Q: Which surface does this 91-residue minibinder cover on its target, the holo-[acyl-carrier-protein] synthase from unclassified Pelagibacteraceae? The two sequences are these.
Target: MIIGHGIDLLEIKRVSDIYQKFNDTFVYKYFALDKIDKITPKILSNNFAIKEAFSKSLGLGFRAPCFPKDISVQRDKMGKPEIFPKNELNEYMKEKFGNFLIHVSLSDTKKYSIASVIIEKT
Starting binder: DANADVLEEDAQEILVVIEQTLAQVDPNLEPDGGMEVLSNDGRTLTATVRLKLDGDPAGSVRWTIELNEDSTDDSPDFTTSVPSTIRPKSQ

Co-folded model of the target and the binder:
């Protein structure tokens, strides 16, 4: 059963501008639980687009209990993006949906990060 | 007019990513026909695509691109809304 679907299109330059202005404050605010080897505007934009798409797939956006800091975006050994809800967000999802799968697709161009997230109840 | 063409190209790129995500759920869950642009005024575009599962109608996906030229400094967001229904598989 598909619980929801979310999509985000995000301009990489906007993330680059924010990163140039706020540096580590921006990174800590939004990506604290992401495992990022090398911080680049492209990686930050990709991970933010994934978080936005995920928040929309829940029907919440970035509202309690779905905050960007509690959405951990990582890559598996093949480089495929994965989402790990943490803290109160994880507890909310377990209580509401039980077992679930989170499907993530990502594409980026010179200008944009594009993310699609489907949550499936199993 | 040129902005409208760019938005349509962006919508097509979003469809590709949607297709990839649908295939992760089920390889037989796929678009049924092409993208339909419901509206496009060069600032806001809304598109839809019908879905099929094993050849049977399986709902649709709808997405909106809104260009936000007056966004605040604290958010790197282009808002894309998806008020769409993907019909679930039988459990």
């Amino acid at each position: 059963m598909i619980i929801g679907h979310g999509i985000d299109l995000l301009e990489i330059k906007r993330v680059s501008d924010i990163y140039q202005k706020f540096n580590d404050t921006f990174v800590y605010k939004y990506f604290a639980l992401d495992k990022i080897d090398k911080i680049t505007p492209k990686i930050l934009s990709n991970n933010f687009a994934i978080k936005e798409a995920f928040s929309k797939s829940l029907g919440l956006g970035f509202r309690a209990p779905c905050f960007p800091k509690d959405i951990s975006v990582q890559r598996d050994k093949m480089g495929k993006p994965e989402i790990f809800p943490k803290n109160e967000l994880n507890e909310y999802m377990k209580e509401k949906f039980g077992n679930f799968l989170i499907h993530v697709s990502l594409s980026d161009t010179k200008k944009y990060s594009i993310a699609s997230v489907i949550i499936e109840k199993t | 007019d040129a902005n409208a063409d760019v938005l349509e190209e962006d919508a097509q790129e979003i469809l590709v990513v949607i297709e990839q995500t649908l295939a992760q759920v089920d390889p037989n869950l796929e678009p049924d026909g092409g993208m339909e642009v419901l509206s496009n005024d060069g600032r806001t575009l809304t598109a839809t695509v019908r879905l099929k599962l094993d050849g049977d109608p399986a709902g649709s996906v709808r997405w909106t691109i809104e260009l936000n030229e007056d966004s605040t400094d604290d958010s790197p967001d282009f808002t894309t809304s998806v008020p769409s229904t993907i019909r679930p598989k039988s459990q």

A: It covers a mostly β-strand surface with a greasy middle and a charged rim. Target residues Ile2, Ile7, Leu9, Ile114 and Ile118 supply the nonpolar part, His5, His103, Ser105 and Ser116 add polar groups, and Glu11, Arg14, Lys56 and Lys80 bring charge. The binder lays its first helix and its last strand on this surface, and the loop before that strand reaches Arg14. No laboratory test stands behind any of this: the structures are modelled, and every effect on binding is a computed prediction.

Q: The starting design is the first incumbent. What does E13K+T21H+D74E+K89E do to it?

A: In the binder's helix, Thr21 sits against the target's His103, Ser116, Val117 and Ile118 and hydrogen-bonds to Ser105 and Ser116. Glu13 lies loosely near Thr109 and Ile114, Asp74 bonds through its backbone to Tyr30, and Lys89 is near Glu120. The mutant comes out far behind in the prediction, and the model finds no trustworthy placement, so its new contacts cannot be read. One possible factor is K89E, which sets a negative charge near the target's Glu120.

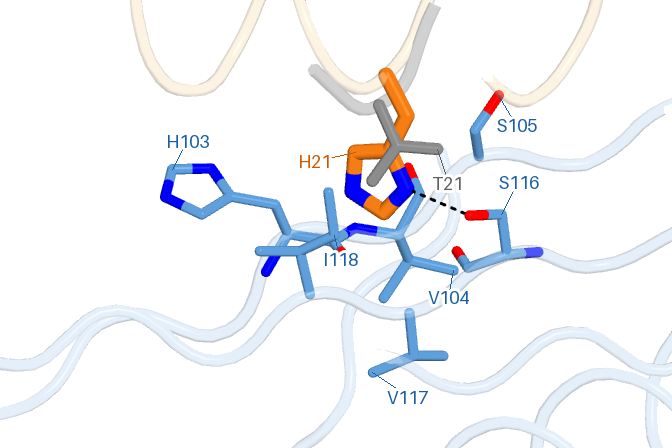
T21H in close-up, with the old side chain gray, the new one orange and target residues His103, Val104, Ser105, Ser116, Val117 and Ile118 blue. Each close-up shows one of several predicted models, with close polar atoms joined by dashes; a bond that most other predictions lack is treated as absent in the text.

Q: On the same incumbent, what about V25I+S71N+P88S+Q91A?

A: Val25, on the helix, packs against the target's Ile2, His103 and Ile118. Ser71 hydrogen-bonds to Arg14, Pro88 rests on Met1, and Gln91 only grazes Met1. This mutant is a much poorer predicted binder, again without a reliable pose. The old contacts don't explain so large a drop, since V25I and S71N are both mild changes in character.

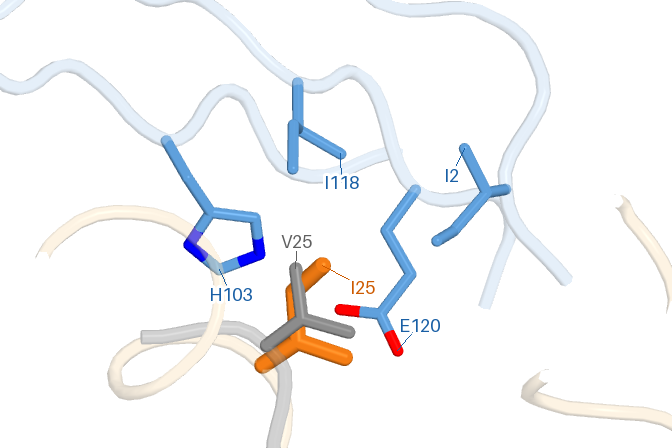
V25I in close-up beside target residues Ile2, His103, Ile118 and Glu120.

Q: And V17G+V61S+S75Y+P76K?

A: Helix residue Val17 packs on the target's Ser105, Ile114, Ala115 and Ser116, while Val61, on a strand, touches His5. In the loop, Ser75 makes a backbone hydrogen bond to Arg14, and Pro76 nestles against Val15, Ile18 and Phe48. The mutant scores far below the incumbent, and its pose is too uncertain to interpret. Glycine tends to loosen a helix, which may contribute, but four mutations arrive together.

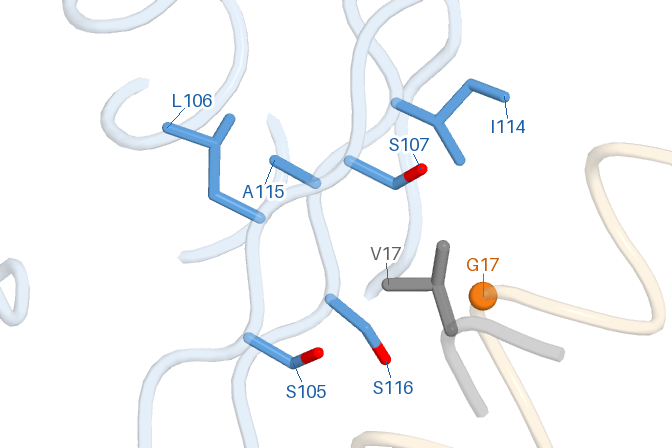
V17G in close-up beside target residues Ser105, Leu106, Ser107, Ile114, Ala115 and Ser116.

Q: The starting design is still the incumbent. How does D10V+E13L+V17A+S75D compare?

A: Three of these are on the helix: Asp10 lies against the target's Leu9 and Tyr112, Glu13 is loosely placed by Thr109 and Ile114, and Val17 has the packing just described. Ser75 holds Arg14 through its backbone. This mutant outperforms the incumbent in silico and replaces it, carrying all four mutations forward. Val10 keeps both neighbours, Leu13 now packs firmly on Thr109 and Ile114, and Ala17 trades its packing for a backbone hydrogen bond to Ser105. Asp75 ends up near the like-charged Glu11, while the binder's Asp77 gains contact with Arg14. Swapping acids for nonpolar side chains beside Leu9 and Ile114 probably helps, though no single mutation is isolated.

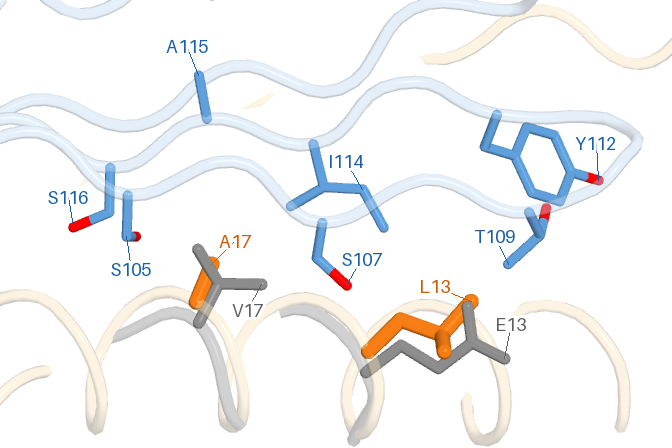
V17A and E13L in close-up beside target residues Ser105, Ser107, Thr109, Tyr112, Ile114, Ala115 and Ser116.

Q: What happens to that new incumbent with F78M+I86T?

A: Both residues sit on the binder's last strand, Phe78 against the target's Leu9 and Tyr112, and Ile86 against Ile2. The pair is expected to reduce affinity severely, and no dependable pose emerges. Methionine lacks phenylalanine's aromatic ring and threonine is more polar than isoleucine, so weaker nonpolar packing is a reasonable inference.

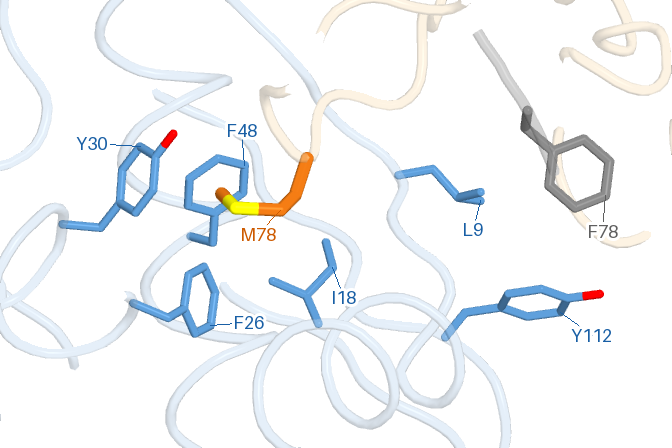
F78M in close-up, laid onto the earlier design's pose, beside target residues Leu9, Ile18, Phe26, Tyr30, Phe48 and Tyr112.

Q: And W63M+I86A?

A: Trp63, on a neighbouring strand, only skims the target's Ile7, whereas Ile86 packs on Ile2. The mutant falls far behind the incumbent in the prediction, with no pose worth reading. Alanine offers much less nonpolar surface to Ile2, which may be part of the cause, but W63M is not tested separately.

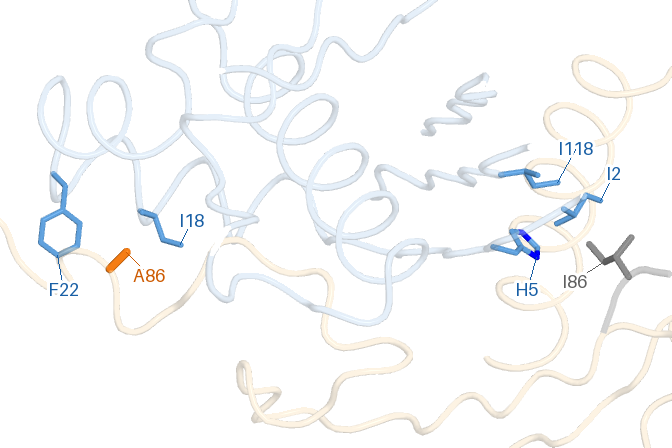
I86A in close-up, laid onto the earlier design's pose, beside target residues Ile2, His5, Ile18, Phe22 and Ile118.

Q: Next is a quieter pair, Q20N+I65V. What do these positions touch?

A: Gln20, on the helix, makes slight contact with the target's Ser105 and Leu106, and Ile65, on a strand, has no steady target contact. The mutant is a better predicted binder, so both mutations join the incumbent. Asn20 stays loosely near Ser105, and Val65 still touches nothing steadily. The gains appear elsewhere: Leu22 packs on Ile118, Asp75 makes a backbone hydrogen bond to Arg14, and Thr80 packs on Ile7. The contacts don't show how the two mutations bring this about.

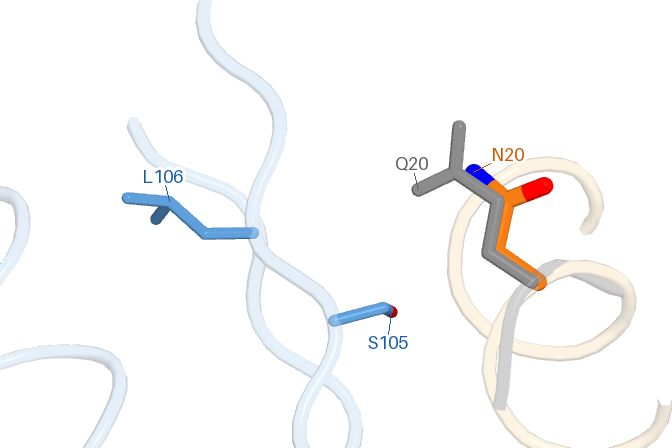
Q20N in close-up beside target residues Ser105 and Leu106.

Q: On this updated incumbent, what does V6L+I14A+S71E+D74Y do?

A: Ile14 is the main contact here, packing from the helix onto the target's Ile7 and Leu9. Asp74 lies loosely near Glu11 and Lys13, while Val6 and Ser71 have no steady partner. The mutant is expected to bind far more weakly. Ala14 makes only faint contact with Ile7 and Ile114, Val10 loses Tyr112, Trp63 loses Ile7, and Asp75 loses its backbone bond to Arg14. Alanine's small size probably leaves the greasy patch under-filled.

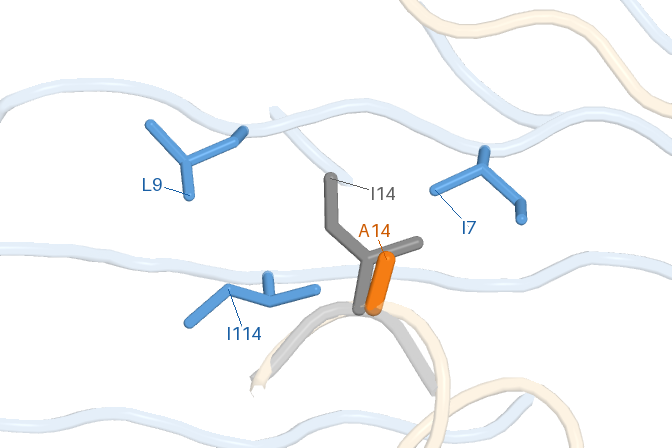
I14A in close-up beside target residues Ile7, Leu9 and Ile114.

Q: What if position 14 grows instead, in I14W+I18L+Q24S+D77W?

A: Ile14 packs on the target's Ile7 and Leu9, and Ile18, further along the helix, on His5 and Ile7. Gln24 hydrogen-bonds to Lys80 and to the backbone of Val104 and packs on His103, while Asp77 forms a salt bridge with Arg14. This mutant scores far below the incumbent, and its placement is unresolved. D77W removes the negative charge that pairs with Arg14, a likely cost among several possible ones.

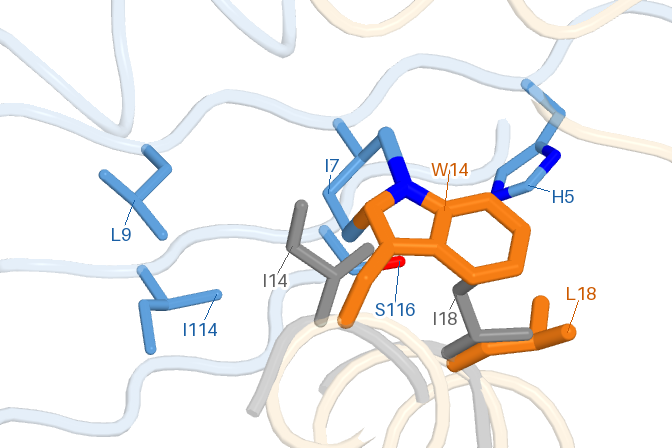
I14W and I18L in close-up beside target residues His5, Ile7, Leu9, Ile114 and Ser116.

Q: How does L13G+I18V+I86A+P88N fare on the same incumbent?

A: Leu13 packs on the target's Thr109 and Ile114, Ile18 on His5 and Ile7, and Ile86 on Ile2; Pro88 has no steady contact. The mutant greatly underperforms in silico. Gly13 keeps only a backbone hydrogen bond, to Ser107, Val18 retains His5 but not Ile7, Ala86 touches nothing steadily, and Asn88 just reaches Ile2. The lost nonpolar surface at 13 and 86 is the likeliest reason.

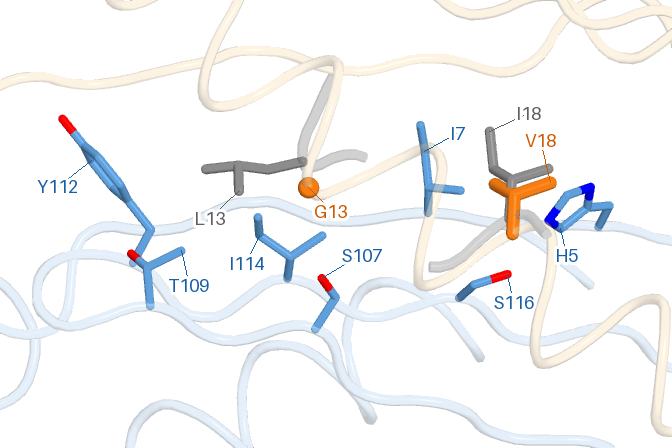
L13G and I18V in close-up beside target residues His5, Ile7, Ser107, Thr109, Tyr112, Ile114 and Ser116.

Q: And V25I+D77S+T80A+I86L?

A: Val25 packs on the target's His103 and Ile118, Asp77 pairs with Arg14, and Ile86 packs on Ile2. Thr80, on the last strand, packs on Ile7 and hydrogen-bonds to its backbone, and also bonds to Lys56. The mutant comes out behind, plainly but not drastically. Ile25 adds Ile2 to its contacts and Ser77 hydrogen-bonds to Glu11 and Arg14, but Ala80 keeps only the Ile7 packing and the backbone bond to Lys56, and Leu86 loses its steady contact. Giving up the charge at 77 and the hydroxyl at 80 may both cost something.

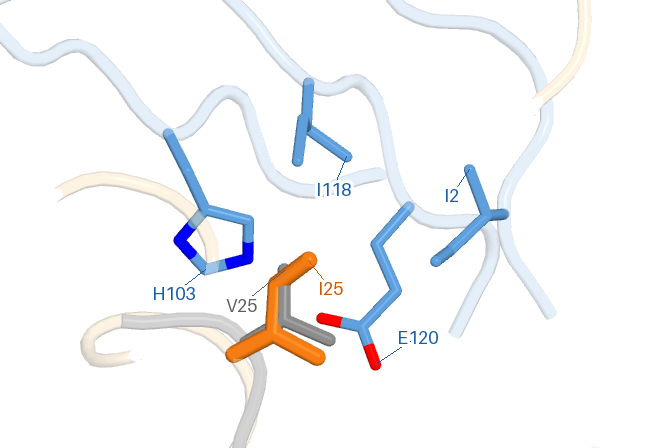
V25I in close-up beside target residues Ile2, His103, Ile118 and Glu120.

Q: V10D+L13E+A17V+N20E puts the starting residues back at 10, 13 and 17. What follows?

A: In the incumbent, Val10 packs on the target's Leu9 and Tyr112, Leu13 on Thr109 and Ile114, Ala17 makes its backbone bond to Ser105, and Asn20 lies loosely by Ser105. The mutant is a far poorer predicted binder, and the pose shifts. Asp10 keeps its neighbours and Val17 regains its wide packing, as Thr21 does its hydrogen bonds to Ser105, but Glu13 only skims Thr109, Tyr112 and Ile114. More contacts at 17 and 21 evidently don't compensate; the added acids beside a nonpolar patch are a likely problem.

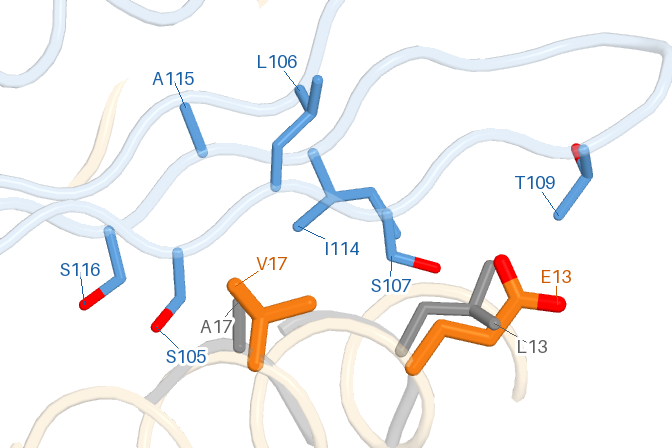
A17V and L13E in close-up beside target residues Ser105, Leu106, Ser107, Thr109, Ile114, Ala115 and Ser116.

Q: What about V6M+T72D+P76R+P83E?

A: Only Pro76, in the loop, has a steady target contact, packing on Glu11. The mutant scores above the incumbent and takes its place with all four mutations. Arg76 still packs on Glu11, bonds to it through its backbone and hydrogen-bonds to Tyr112, though it sits near the like-charged Lys111. Met6 brushes Tyr112, while Asp72 and Glu83 touch nothing steadily. Elsewhere, Ser84 gains a hydrogen bond to His5, Ile14 exchanges Leu9 for Ile114, and Asp75 loses its backbone bond to Arg14. A positive charge beside Glu11 plausibly helps, but the four are not separated.

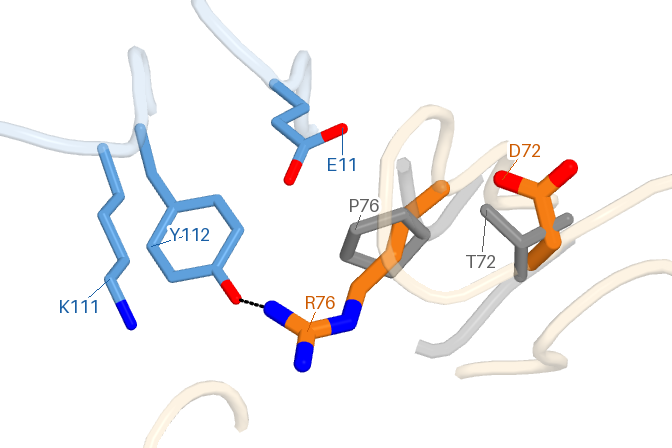
P76R and T72D in close-up beside target residues Glu11, Lys111 and Tyr112.

Q: Does L13K+I18V+V25I+D75K change this incumbent?

A: Leu13 packs on the target's Thr109 and Ile114, Ile18 on His5 and Ile7, and Val25 on Ile2, His103 and Ile118; Asp75 pairs with Arg14 despite lying near Glu11. The mutant comes out level in the prediction, so the incumbent stays. Lys13 keeps both partners and adds a backbone bond to Ser107, Val18 keeps only His5, Ile25 loses Ile2, and Lys75 packs on Arg14. Arg76 loses its bond to Tyr112. Lysine's long carbon chain may explain why position 13 still packs.

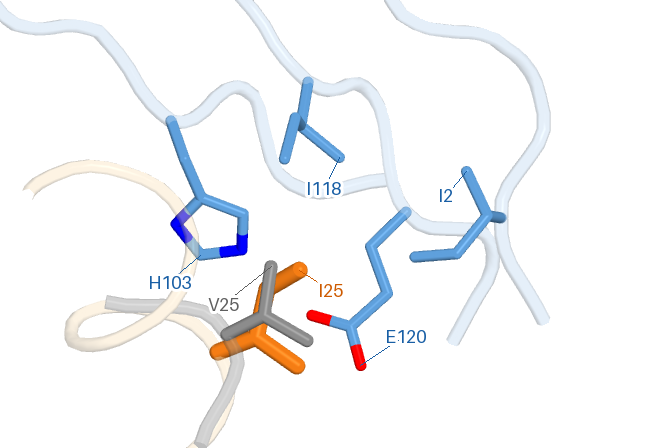
V25I in close-up beside target residues Ile2, His103, Ile118 and Glu120.

Q: And I14Y+V25N+V65S+D75H?

A: Ile14 packs on the target's Ile7 and Ile114, Val25 on Ile2, His103 and Ile118, Val65 skims Leu9, and Asp75 pairs with Arg14. Affinity is expected to fall heavily. Tyr14 actually gains contacts, packing on Ile7, Asp8, Leu9 and Ile114 and hydrogen-bonding to the backbone of Leu9. Asn25, however, keeps only Ile2 and a hydrogen bond to Glu120, Ser65 has no steady contact, and His75 packs on Arg14 without the salt bridge. Polar asparagine in a largely nonpolar spot is a probable weakness.

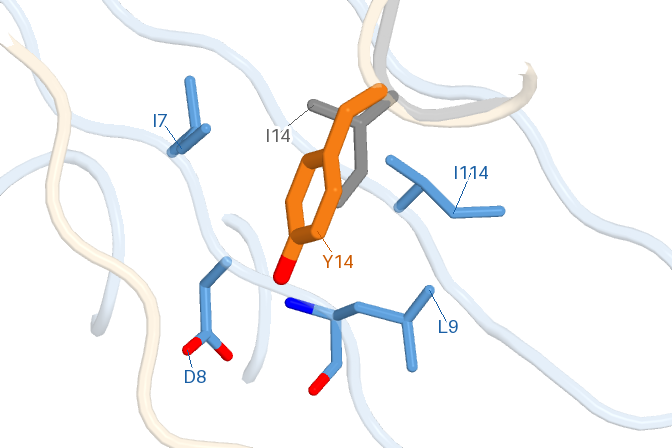
I14Y in close-up beside target residues Ile7, Asp8, Leu9 and Ile114.

Q: L13F+L22A+V25L+D74G comes next. What does it alter?

A: Leu13 and Val25 have the packing already described, Leu22 touches the target's Ile118 lightly, and Asp74 lies loosely near Glu11 and Lys13. The mutant neither outperforms nor underperforms the incumbent, which is retained. Phe13 keeps Thr109 and Ile114, Leu25 keeps its three partners and adds Glu120, Ala22 still grazes Ile118, and Gly74 loses contact. Positions 13 and 25 stay nonpolar, which fits the unchanged standing.

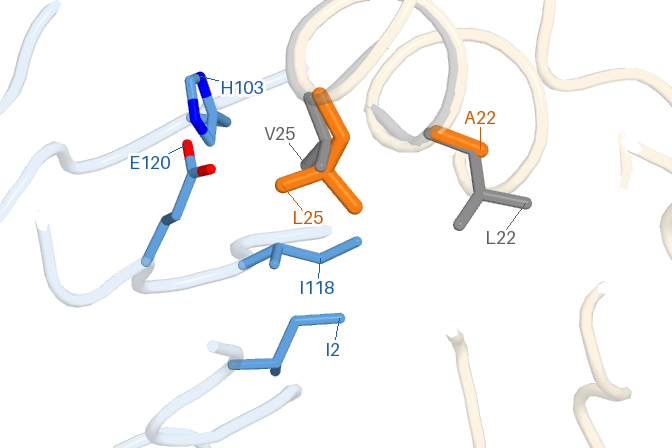
V25L and L22A in close-up beside target residues Ile2, His103, Ile118 and Glu120.

Q: And A17V+I18K+D74S+R76K?

A: Ala17 bonds to the target's Ser105 through its backbone, Ile18 packs on His5 and Ile7, Asp74 lies near Glu11 and Lys13, and Arg76 holds Glu11 and Tyr112. The mutant scores far below the incumbent. Val17 packs more widely, Lys18 hydrogen-bonds to His5 and Ser116 while packing on Ile7, and Ser74 stays loosely placed. Lys76 keeps Glu11 but loses Tyr112, and Asp77 loses its salt bridge with Arg14. A charged lysine among nonpolar neighbours at 18 is a likely cost.

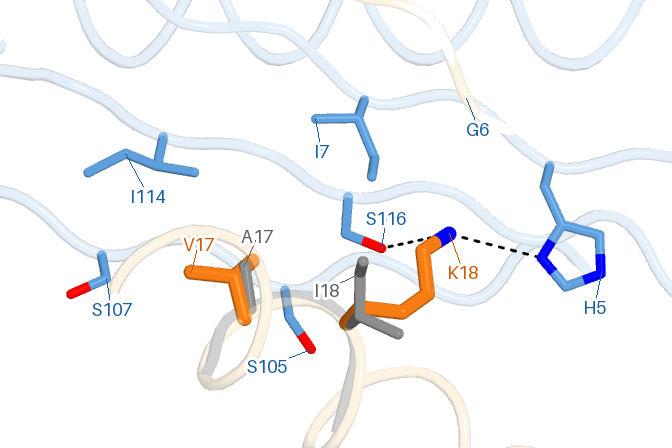
A17V and I18K in close-up beside target residues His5, Gly6, Ile7, Ser105, Ser107, Ile114 and Ser116.

Q: Which design stands at the end?

A: The best is the mutant that brought in V6M+T72D+P76R+P83E, on top of D10V+E13L+V17A+S75D and Q20N+I65V. It is predicted to be a far better binder than the starting design, and its modelled interface is confident.
Final binder: DANADMLEEVAQLILVAIENTLAQVDPNLEPDGGMEVLSNDGRTLTATVRLKLDGDPAGSVRWTVELNEDSDDDDRDFTTSVESTIRPKSQ

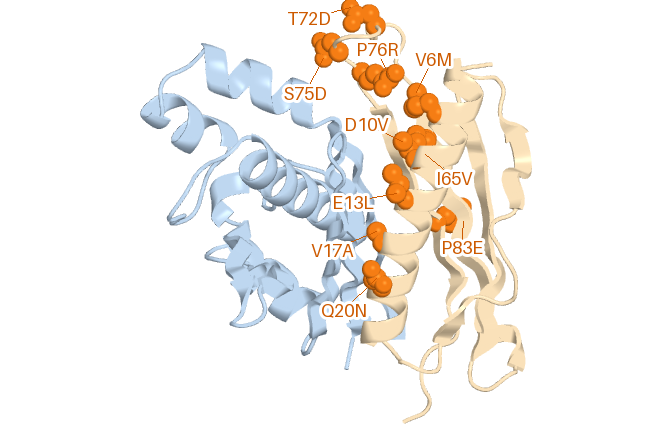
The whole final complex, with the target pale blue, the binder pale orange and the side chains that differ from the start shown as orange spheres.

Q: So what does this target want from a binder?

A: The predictions favor a nonpolar helix face over the target's Ile7, Leu9, Ile114 and Ile118. Position 14 favors isoleucine: alanine, tryptophan and tyrosine all appear only in mutants that fall far behind. Position 13 accepts leucine, phenylalanine or even lysine, while glycine and a return to glutamate accompany large losses. Position 25 suits valine, isoleucine or leucine better than asparagine, though isoleucine's company varies in outcome. At 18, isoleucine is the safe choice, valine is sometimes tolerated, and lysine is best avoided. Small alanine at 17 belongs to every improved design, and valine there returns only in losing sets.

On the last strand, Phe78 and Ile86 are worth keeping, since every set that replaces either does worse, and Thr80 offers both packing and hydrogen bonds. In the loop, Asp77 is favored opposite Arg14 and Arg76 beside Glu11 and Tyr112. Asp75 can give way to lysine without a predicted loss, so its salt bridge looks less essential.

The mutations mostly came in groups, so these are leanings rather than isolated effects. The broader lesson is that more contacts do not guarantee a better prediction: tyrosine at 14 and valine at 17 both gain packing in mutants that score far below the incumbent.